# Designing an antibody against Spore-associated protein A

The surface this antibody covers on Spore-associated protein A, from Luteipulveratus mongoliensis, is a patch of strands and their neighboring loops. It mixes aromatic rings and charged side chains with small residues whose backbone is open to hydrogen bonds.

Target sequence: MGVLQPAEAHTASEAIAAGCGSGFKTVTDGHRAVTTPTGAKWGDVYLTYNASTRENCVVTVKTSYHGTASKTLARIAIEGESSFHQDWKAYEHFAAIKVKAGGKCVAYWADIAAPTGTAHAAGGRWDFANCG

Starting antibody Fv: VH: QVQLQQPGAELVKPGASVKLSCKASGYYFDYAKMNWVKQRPGQGLEWIGNIQPFYGNTHYNEKFKNKATLTVDTSSSTAYMQLSSLTSDDSAVYYCANRSAVSGYWGQGTLVTVSA VL: DIVMTQAAPSVPVTPGESVSISCRSSKSLDHSNGYYKLYWFLQRPGQSPQLLIYRVSKRYSGVPDRFSGSGSGTAFTLRISRVEAEDVGVYYCLQDDNGISTFGAGTKLELK

Predicted starting complex, target first:
């Protein structure tokens, strides 16, 4: 009967606390599913903000393949900068990138690769918003 | 550095089709939409459509939905636009353009000349 | 579809003058998150278009501060102070709404 499932993935709050630190909260329009081209969900990405430090943090949390290392991307762009900031390495659970971007518009993106082969999932908002 | 490389010219006959290429480098091709723009000699810019390379979904200007077909080859970071049933009205420069979160880059354009 | 109107097809200018170029949309470009997808491009003779202004009023990297943008709702303006000879060309506004983009017809800046 049952489907074998991976071990329980990190909750959003666990991944945000571990990757970003205390005081970070997900912003409005700051959550997307990370999905394959056919719609299968492999994780979630969160854009968070810490009002005390005026920092943004993007966390990509794996649910598929969690516990198995695979290339995992957390990316943030700050409007007005000519490049972006990212954490893109093989991770078992999550990737995170933290930048000081208070008062500036940001865009965020995520990718989760399968441990083998070429399949991957993506998600995020690659348009600027959250300018406060 | 972002670069969008387009061939300089294509000479084609009326009624034929042509497939224009736009090879991207300097960014992650799969994540940013690619836009295509037409400009006839001495005239303004017309947006044709775009494609999101990761999902393959497209948006078209209604004027061009039966004229242009947008595709990508993500393994070569190349976007394509096929123009069908060519007439002299299709003689123009065609640009590809990337309006990603950090950039507003344009190719140098391909001059398509439709001539008997 | 949103129509973008640049009412003036050309604007003559003497070097050193300031000029304004207008662009109007058929529908408000306001977004609930306060972000406008309104751009200005310059195409100099013989060149590809280049981005000048994004988000109504933000100068793209390398764009001189004599270029400024303003506006909201349906009315937008590009201002060029102390016009130089290199500013000659055609100026286009562009909007993007839910993946559909529309250019204005262009306004040619010409030296008198």
């Amino acid at each position: 009967m049952g489907v074998l499932q991976p071990a329980e993935a990190h909750t959003a709050s666990e991944a945000i606390a571990a990757g970003c630190g205390s005081g970070f909260k997900t912003v409005t329009d700051g959550h997307r599913a990370v999905t394959t081209p056919t719609g299968a969900k492999w994780g979630d990405v969160y854009l968070t903000y810490n009002a005390s430090t005026r920092e943004n943090c993007v966390v990509t949390v794996k649910t598929s393949y969690h516990g198995t290392a695979s290339k995992t991307l957390a990316r943030i762009a700050i409007e007005g900068e000519s490049s972006f900031h990212q954490d893109w390495k093989a991770y078992e659970h999550f990737a995170a990138i933290k930048v000081k971007a208070g008062g500036k518009c940001v865009a965020y993106w995520a990718d989760i690769a399968a441990p083998t082969g070429t399949a991957h999932a993506a998600g995020g908002r690659w348009d600027f918003a959250n300018c406060g | 550095q972002v670069q969008l490389q387009q061939p300089g010219a294509e000479l084609v006959k009326p009624g034929a089709s042509v497939k224009l290429s736009c090879k991207a480098s300097g960014y992650y091709f799969d994540y940013a939409k690619m836009n295509w723009v037409k400009q006839r000699p001495g005239q303004g810019l017309e947006w044709i459509g775009n494609i999101q390379p990761f999902y393959g979904n497209t948006h078209y200007n209604e004027k061009f939905k039966n004229k242009a077909t947008l595709t990508v080859d993500t393994s070569s970071s190349t976007a394509y636009m096929q123009l069908s049933s060519l007439t002299s009205d299709d003689s123009a420069v065609y640009y590809c353009a990337n309006r990603s979160a950090v950039s507003g880059y344009w190719g140098q354009g391909t001059l398509v000349t439709v001539s008997a | 579809d949103i129509v973008m109107t640049q009412a003036a097809p050309s604007v003559p200018v003497t070097p050193g003058e300031s000029v304004s170029i207008s662009c109007r949309s058929s529908k408000s470009l306001d977004h609930s998150n306060g972000y406008y997808k309104l751009y200005w491009f310059l195409q100099r003779p013989g060149q590809s278009p280049q981005l000048l202004i994004y988000r109504v009023s933000k100068r793209y990297s390398g764009v001189p501060d004599r270029f400024s943008g303003s506006g909201s709702g349906t009315a937008f303006t590009l201002r060029i102070s102390r016009v130089e000879a290199e500013d000659v060309g055609v100026y286009y506004c562009l909007q993007d709404d839910n993946g559909i983009s529309t250019f204005g017809a262009g306004t040619k800046l010409e030296l008198k």

Numbering runs sequentially along each chain. Antibody residues are marked heavy or light, and all others belong to the target. The structures, and every verdict on whether a change strengthens, weakens or maintains binding, come from computation rather than measurement.

At the start, heavy Tyr28 and heavy Tyr31 in CDR-H1 lie against Arg75, while heavy Phe54 and heavy Tyr55 in CDR-H2 cover Pro37 and Ala122. Light Lys37 and light Arg55 form salt bridges with Asp127 and Glu79, respectively. Each round modifies the parent sequence, the best design so far.

Round 1. With methionine in place of heavy Phe54 and tryptophan in place of light Tyr35, predicted target engagement falls far below that of the parent sequence. Heavy Phe54 originally rests on Pro37 and His120 through Ala122, and light Tyr35, in CDR-L1, hydrogen-bonds to Glu79. The variant cannot be placed reliably, so its contacts are unknown.

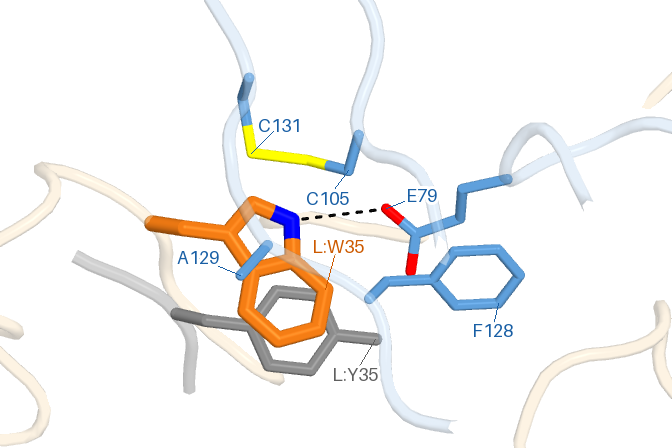
Tryptophan (orange) in place of light Tyr35 (gray), with target Glu79, Cys105, Phe128 and Cys131 in blue. The close-ups each come from a single predicted structure, whose polar contacts are dashed; the text goes by what most predictions agree on, which may be fewer bonds.

Round 2. The computed effect of glutamine in place of heavy Tyr55 and threonine in place of light Lys37 is severely detrimental. The old residues provide a hydrogen bond to the Ala122 backbone and the Asp127 salt bridge. Neutral threonine cannot replace that bridge, but no dependable structure emerges to confirm a cause.

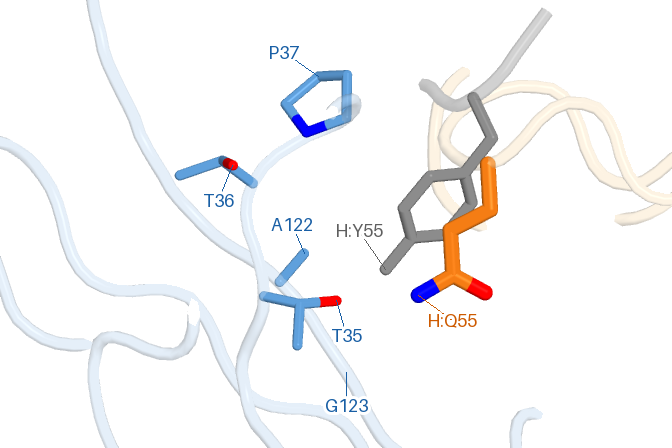
Glutamine in place of heavy Tyr55, near Pro37 and Ala122.

Round 3. Swapped into the parent sequence, proline in place of heavy Ala101 and arginine in place of light Lys58 boost predicted binding. The CDR-H3 proline keeps alanine's contacts with Trp126 and Phe128 and adds Ala107. In CDR-L2, arginine makes a salt bridge to Glu79 where lysine has no lasting partner. Fuller nonpolar packing and charge pairing could both help, and both changes carry forward.

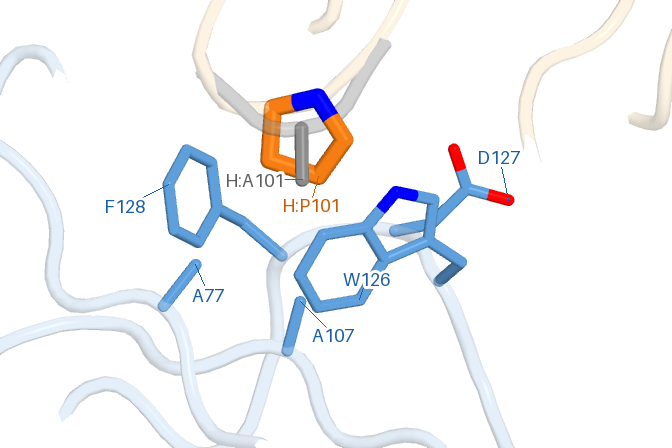
Proline in place of heavy Ala101, near Ala107, Trp126 and Phe128.

Round 4. Given lysine in place of both light Tyr35 and light Arg55, the antibody is predicted to bind worse. The tyrosine's packing against Cys105, Phe128 and Cys131 dwindles to glancing contacts. Light Lys55 hydrogen-bonds to the Phe128 backbone instead of pairing with Glu79, so the same charge does not guarantee the same partner.

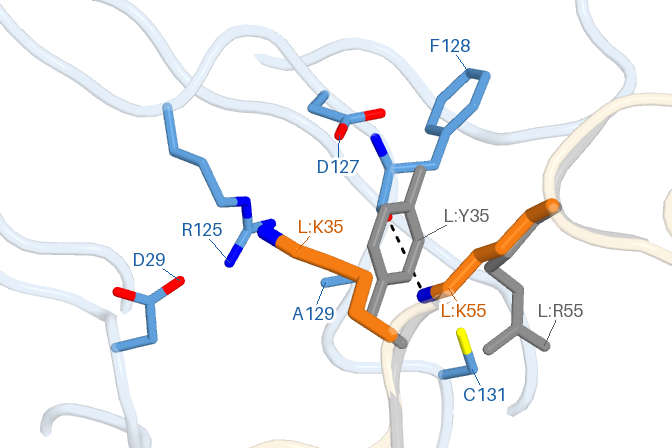
Lysines in place of light Tyr35 and light Arg55, near Phe128 and Cys131, with the old binder overlaid on the new pose.

Round 5. Lysine in place of heavy Tyr55, with glycine in place of heavy Ser100, makes for a worse predicted binder. Lysine retains the Ala122 backbone bond and adds one to Thr35, while glycine gives up only a faint touch on Trp126. These contacts do not explain the decline.

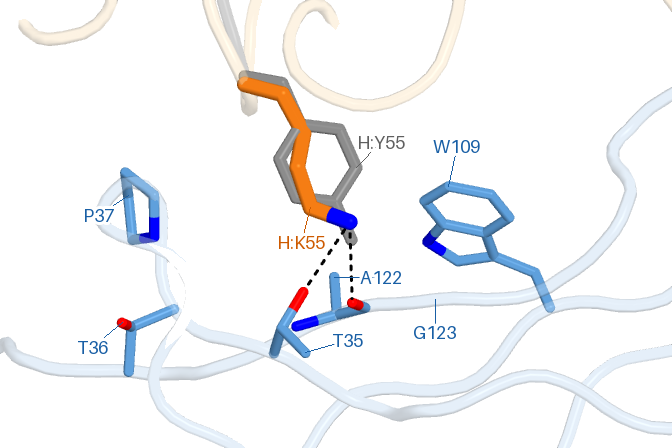
Lysine in place of heavy Tyr55, near Thr35 and Ala122.

Round 6. With proline in place of heavy Tyr28 and valine in place of heavy Tyr55, modelled engagement is greatly reduced. The first tyrosine lies against Arg75 and Trp88, and the second bonds to the Ala122 backbone. Neither replacement offers an aromatic ring or hydroxyl, which may matter, but the variant's placement is uncertain.

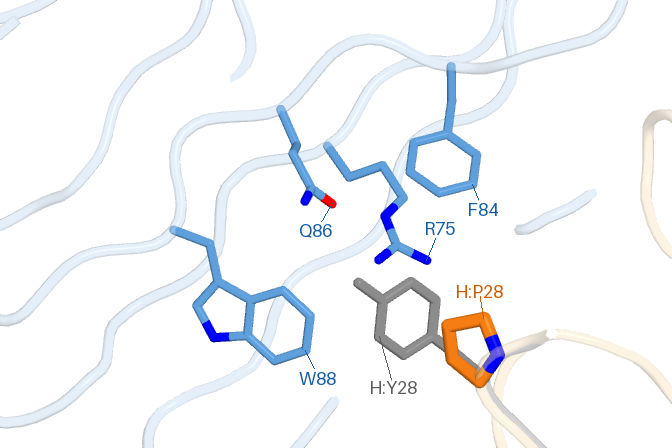
Proline in place of heavy Tyr28, overlaid on the earlier pose near Arg75 and Trp88.

Round 7. The predicted effect of aspartate in place of light Asn33 and lysine in place of light Tyr35 is about neutral, and the parent sequence stays. Aspartate, like asparagine, only grazes the loop around Ala129. Lysine surrenders the tyrosine's packing, suggesting that this ring is dispensable, although light Asp96 also leaves the like-charged Asp127, which may compensate.

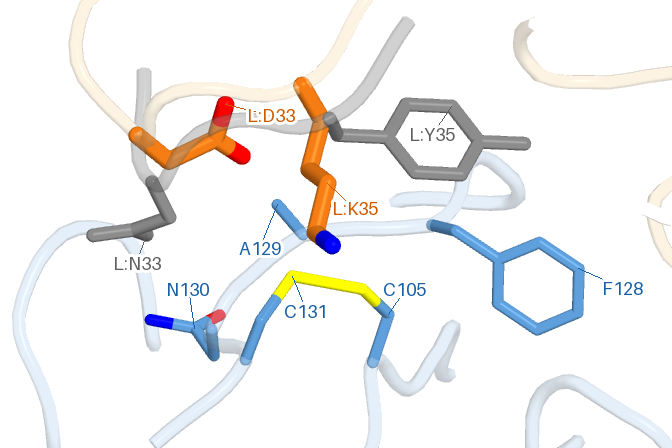
Aspartate in place of light Asn33 and lysine in place of light Tyr35, near Ala129 and Cys131.

Round 8. Introducing aspartate in place of heavy Tyr28 and tryptophan in place of heavy Phe54 impairs predicted binding. Aspartate trades ring packing for a salt bridge with Arg75, and tryptophan adds hydrogen bonds to the Thr35 and Ala122 backbone. The lost packing, or the broken bond between heavy Tyr31 and Asp111, may outweigh these gains.

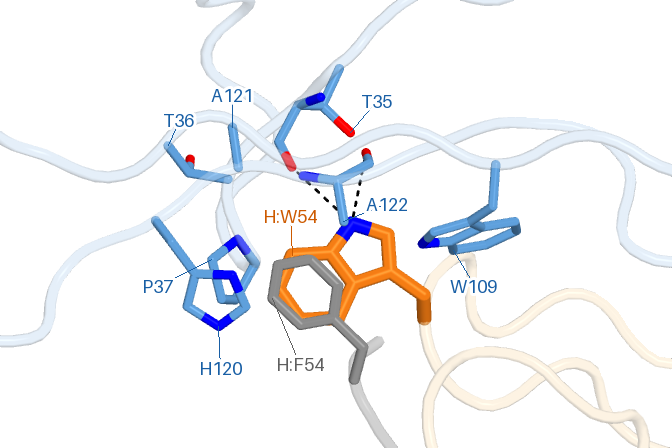
Tryptophan in place of heavy Phe54, near Thr35, Trp109 and Ala122.

Round 9. If it receives tyrosine in place of heavy Phe54 and tryptophan in place of heavy Tyr55, the antibody is expected to bind far worse. The original pair fits against Pro37 and Ala122. Enlarging both may crowd that spot, though there is no trustworthy pose to check.

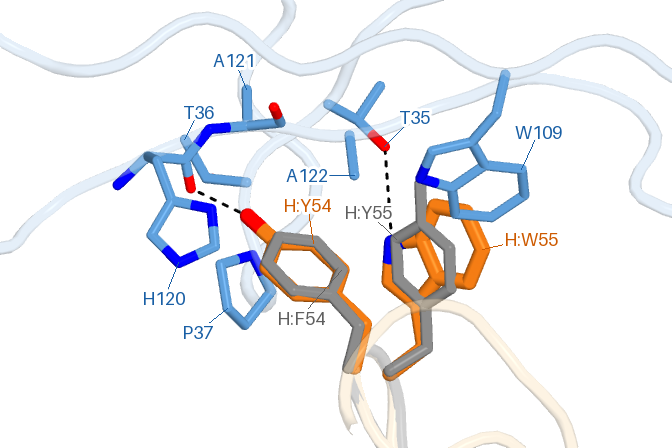
Tyrosine in place of heavy Phe54 and tryptophan in place of heavy Tyr55, near Pro37 and Ala122.

Round 10. Leucine in place of heavy Tyr28, with lysine in place of light Arg55, makes for a much poorer predicted binder. Leucine only brushes Arg75 and Phe84, where tyrosine sits against Arg75 and Trp88. Lysine reaches Cys105 and Cys131 but again misses Glu79, perhaps for want of arginine's longer, forked tip.

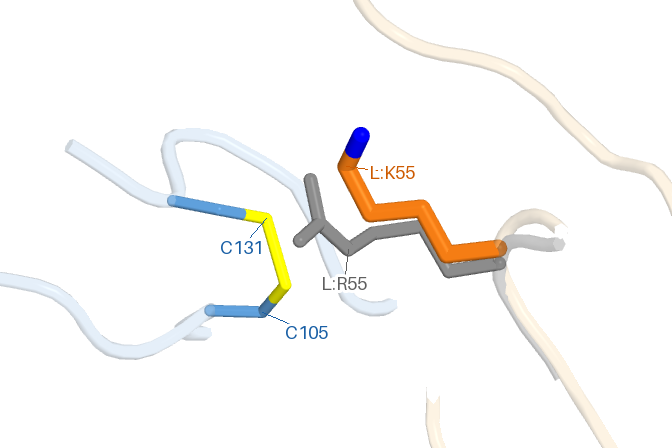
Lysine in place of light Arg55, near Cys105 and Cys131, with the old binder overlaid on the new pose.

Round 11. With histidine in place of heavy Phe54 and phenylalanine in place of heavy Arg99, predicted engagement improves. Histidine's compact polar ring hydrogen-bonds to the Thr35 side chain and the backbone of Thr35 and Ala122, as a phenyl ring cannot. The pose shifts, and heavy Tyr31 switches its hydrogen bond from Asp111 to Arg75. Heavy position 99 has no stable contact either way but could act indirectly. Both changes are kept.

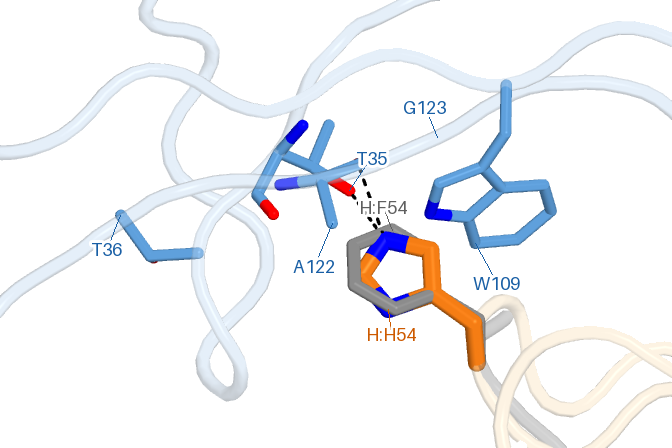
Histidine in place of heavy Phe54, near Thr35 and Ala122, with the old binder overlaid on the new pose.

Round 12. The computed effect of serine in place of heavy Phe29 and arginine in place of heavy Asp30 is detrimental. Neither new residue holds the target, and the old pair only skims Trp109. Yet the antibody moves and heavy Tyr31 loses its Arg75 bond, so these positions may shape CDR-H1.

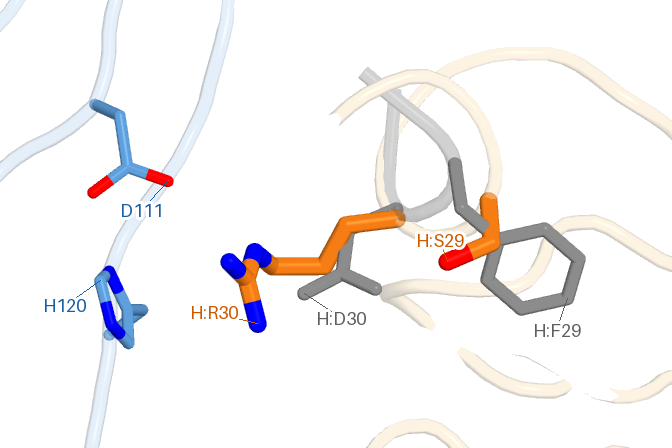
Serine in place of heavy Phe29 and arginine in place of heavy Asp30, with Asp111, His120 and the old binder overlaid on the new pose.

Round 13. Swapping in serine in place of heavy Phe29 and glycine in place of heavy Tyr31 sharply impairs predicted binding. Heavy position 29 still has no steady partner. Glycine forfeits the Arg75 bond and most contact with Trp109 and Trp126, and the pose shifts, consistent with losing an aromatic anchor.

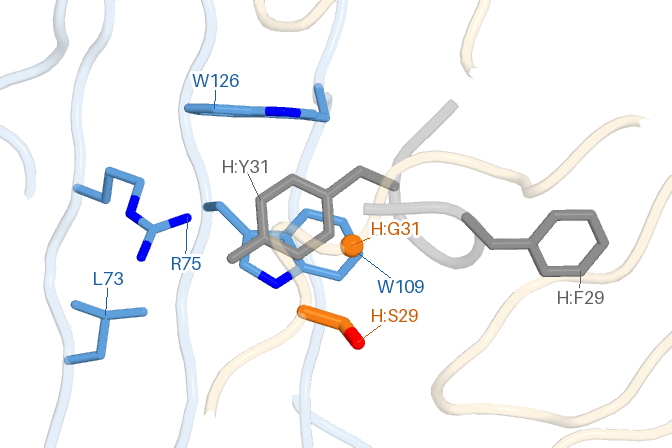
Serine in place of heavy Phe29 and glycine in place of heavy Tyr31, with Arg75, Trp109 and Trp126.

Round 14. Given arginine in place of heavy Asp30 and valine in place of light Asp97, the antibody is expected to bind worse. Arginine reaches His120, while the CDR-L3 position stays out of steady contact. In the shifted pose, heavy His54 loses its Thr35 side-chain bond and Trp109 packing, a plausible cost.

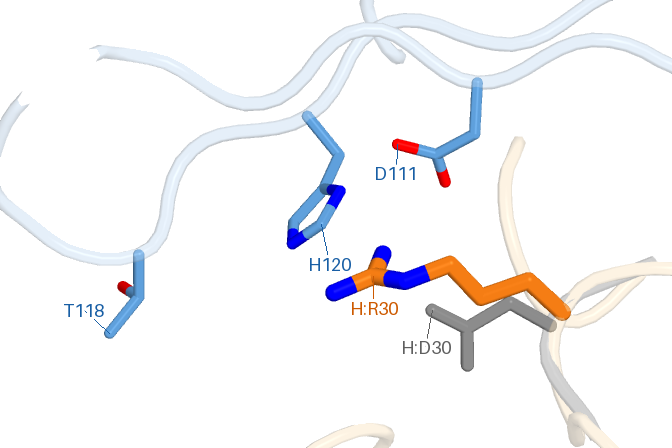
Arginine in place of heavy Asp30, near Asp111 and His120, with the old binder overlaid on the new pose.

Round 15. Isoleucine in place of heavy Tyr28, with arginine in place of heavy Asp30, makes for a far worse predicted binder. Arginine gains a salt bridge with Asp111, but isoleucine gives up the packing against Phe84. The pose also shifts, breaking the bonds from heavy Tyr31 to Arg75 and from heavy His54 to the Thr35 side chain.

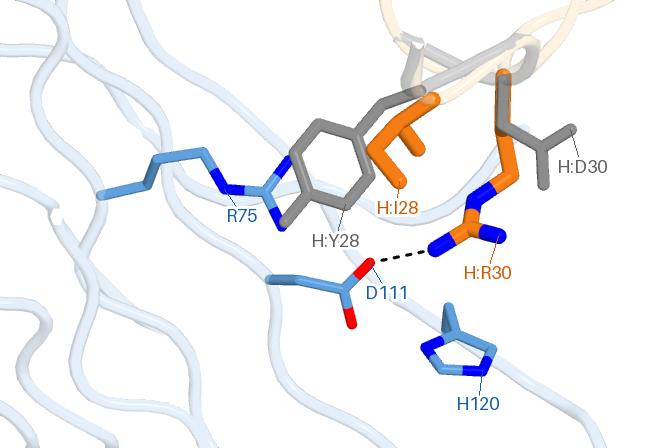
Isoleucine in place of heavy Tyr28 and arginine in place of heavy Asp30, near Arg75 and Asp111, with the old binder overlaid on the new pose.

Round 16. With lysine in place of light Tyr35 and asparagine in place of light Gly99, modelled engagement improves. The tyrosine's contacts around Phe128 vanish, and neither new residue holds the target. The benefit appears indirect: heavy Lys33 now pairs with Asp127, and light Asn33 hydrogen-bonds to Asn130. Both changes join the parent sequence.

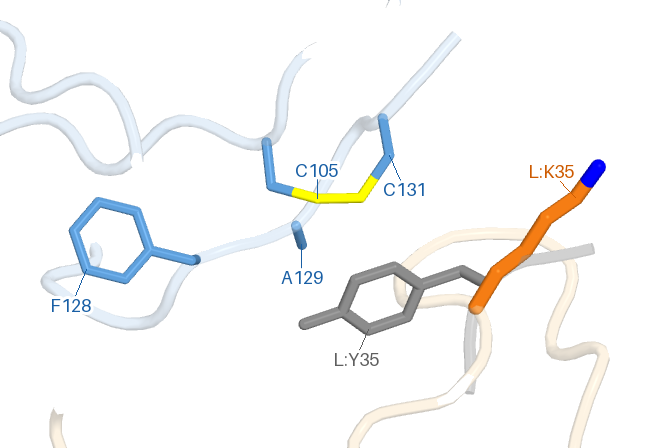
Lysine in place of light Tyr35, with Cys105, Phe128 and Cys131.

Round 17. On this parent sequence, the predicted effect of serine in place of heavy Phe29 and arginine in place of heavy Asp30 is strongly detrimental. Serine finds no partner, while arginine trades aspartate's faint Trp109 contact for an Asp111 salt bridge. That seems a poor exchange, as the shifted pose takes heavy Tyr28 off Phe84 and costs heavy Tyr31 its Arg75 bond and Trp126 packing.

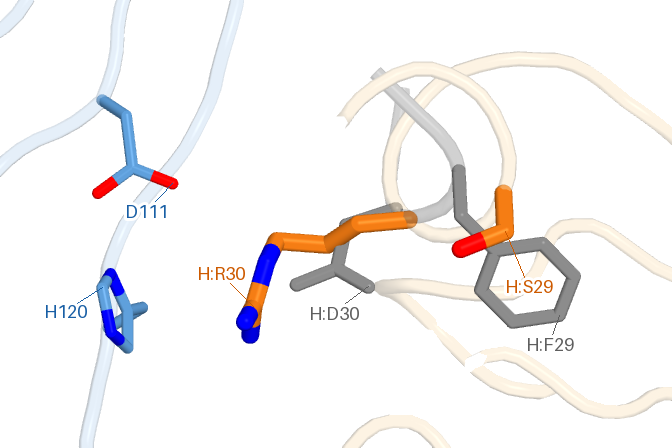
Serine in place of heavy Phe29 and arginine in place of heavy Asp30, with Asp111, His120 and the old binder overlaid on the new pose.

The best design comes from round 16 and is predicted to bind far better than the start. It carries heavy His54, heavy Phe99, heavy Pro101, light Lys35, light Arg58 and light Asn99.

Final sequence: VH: QVQLQQPGAELVKPGASVKLSCKASGYYFDYAKMNWVKQRPGQGLEWIGNIQPHYGNTHYNEKFKNKATLTVDTSSSTAYMQLSSLTSDDSAVYYCANFSPVSGYWGQGTLVTVSA VL: DIVMTQAAPSVPVTPGESVSISCRSSKSLDHSNGKYKLYWFLQRPGQSPQLLIYRVSRRYSGVPDRFSGSGSGTAFTLRISRVEAEDVGVYYCLQDDNNISTFGAGTKLELK

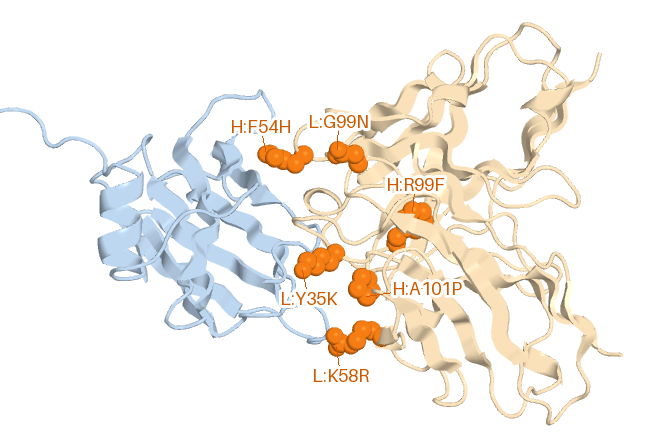
The final complex, with the target pale blue, the antibody pale orange and the changed side chains as orange spheres.

What does this target want? Changes come in pairs, so individual roles remain inferences. The predictions favor aromatic rings in CDR-H1, with heavy Tyr28 against Phe84 and heavy Tyr31 covering Trp109 and Trp126 while bonding to Arg75. In CDR-H2 they favor rings that also hydrogen-bond: heavy His54 at Thr35 and Ala122, and heavy Tyr55 at the Ala33 and Gly124 backbone. Compact, nonpolar heavy Pro101 and heavy Val102 cover Phe128. Positive heavy Lys33 and light Arg55 meet Asp127 and Glu79, and the amide of light Asn33 engages Asn130.

The predictions disfavor variants that strip the rings from heavy positions 28, 31 or 55, enlarge both CDR-H2 rings together, or put lysine at light position 55. The same goes for serine at heavy position 29 and arginine at heavy position 30. Here a new salt bridge seems worth little when established packing and hydrogen bonds are lost with it.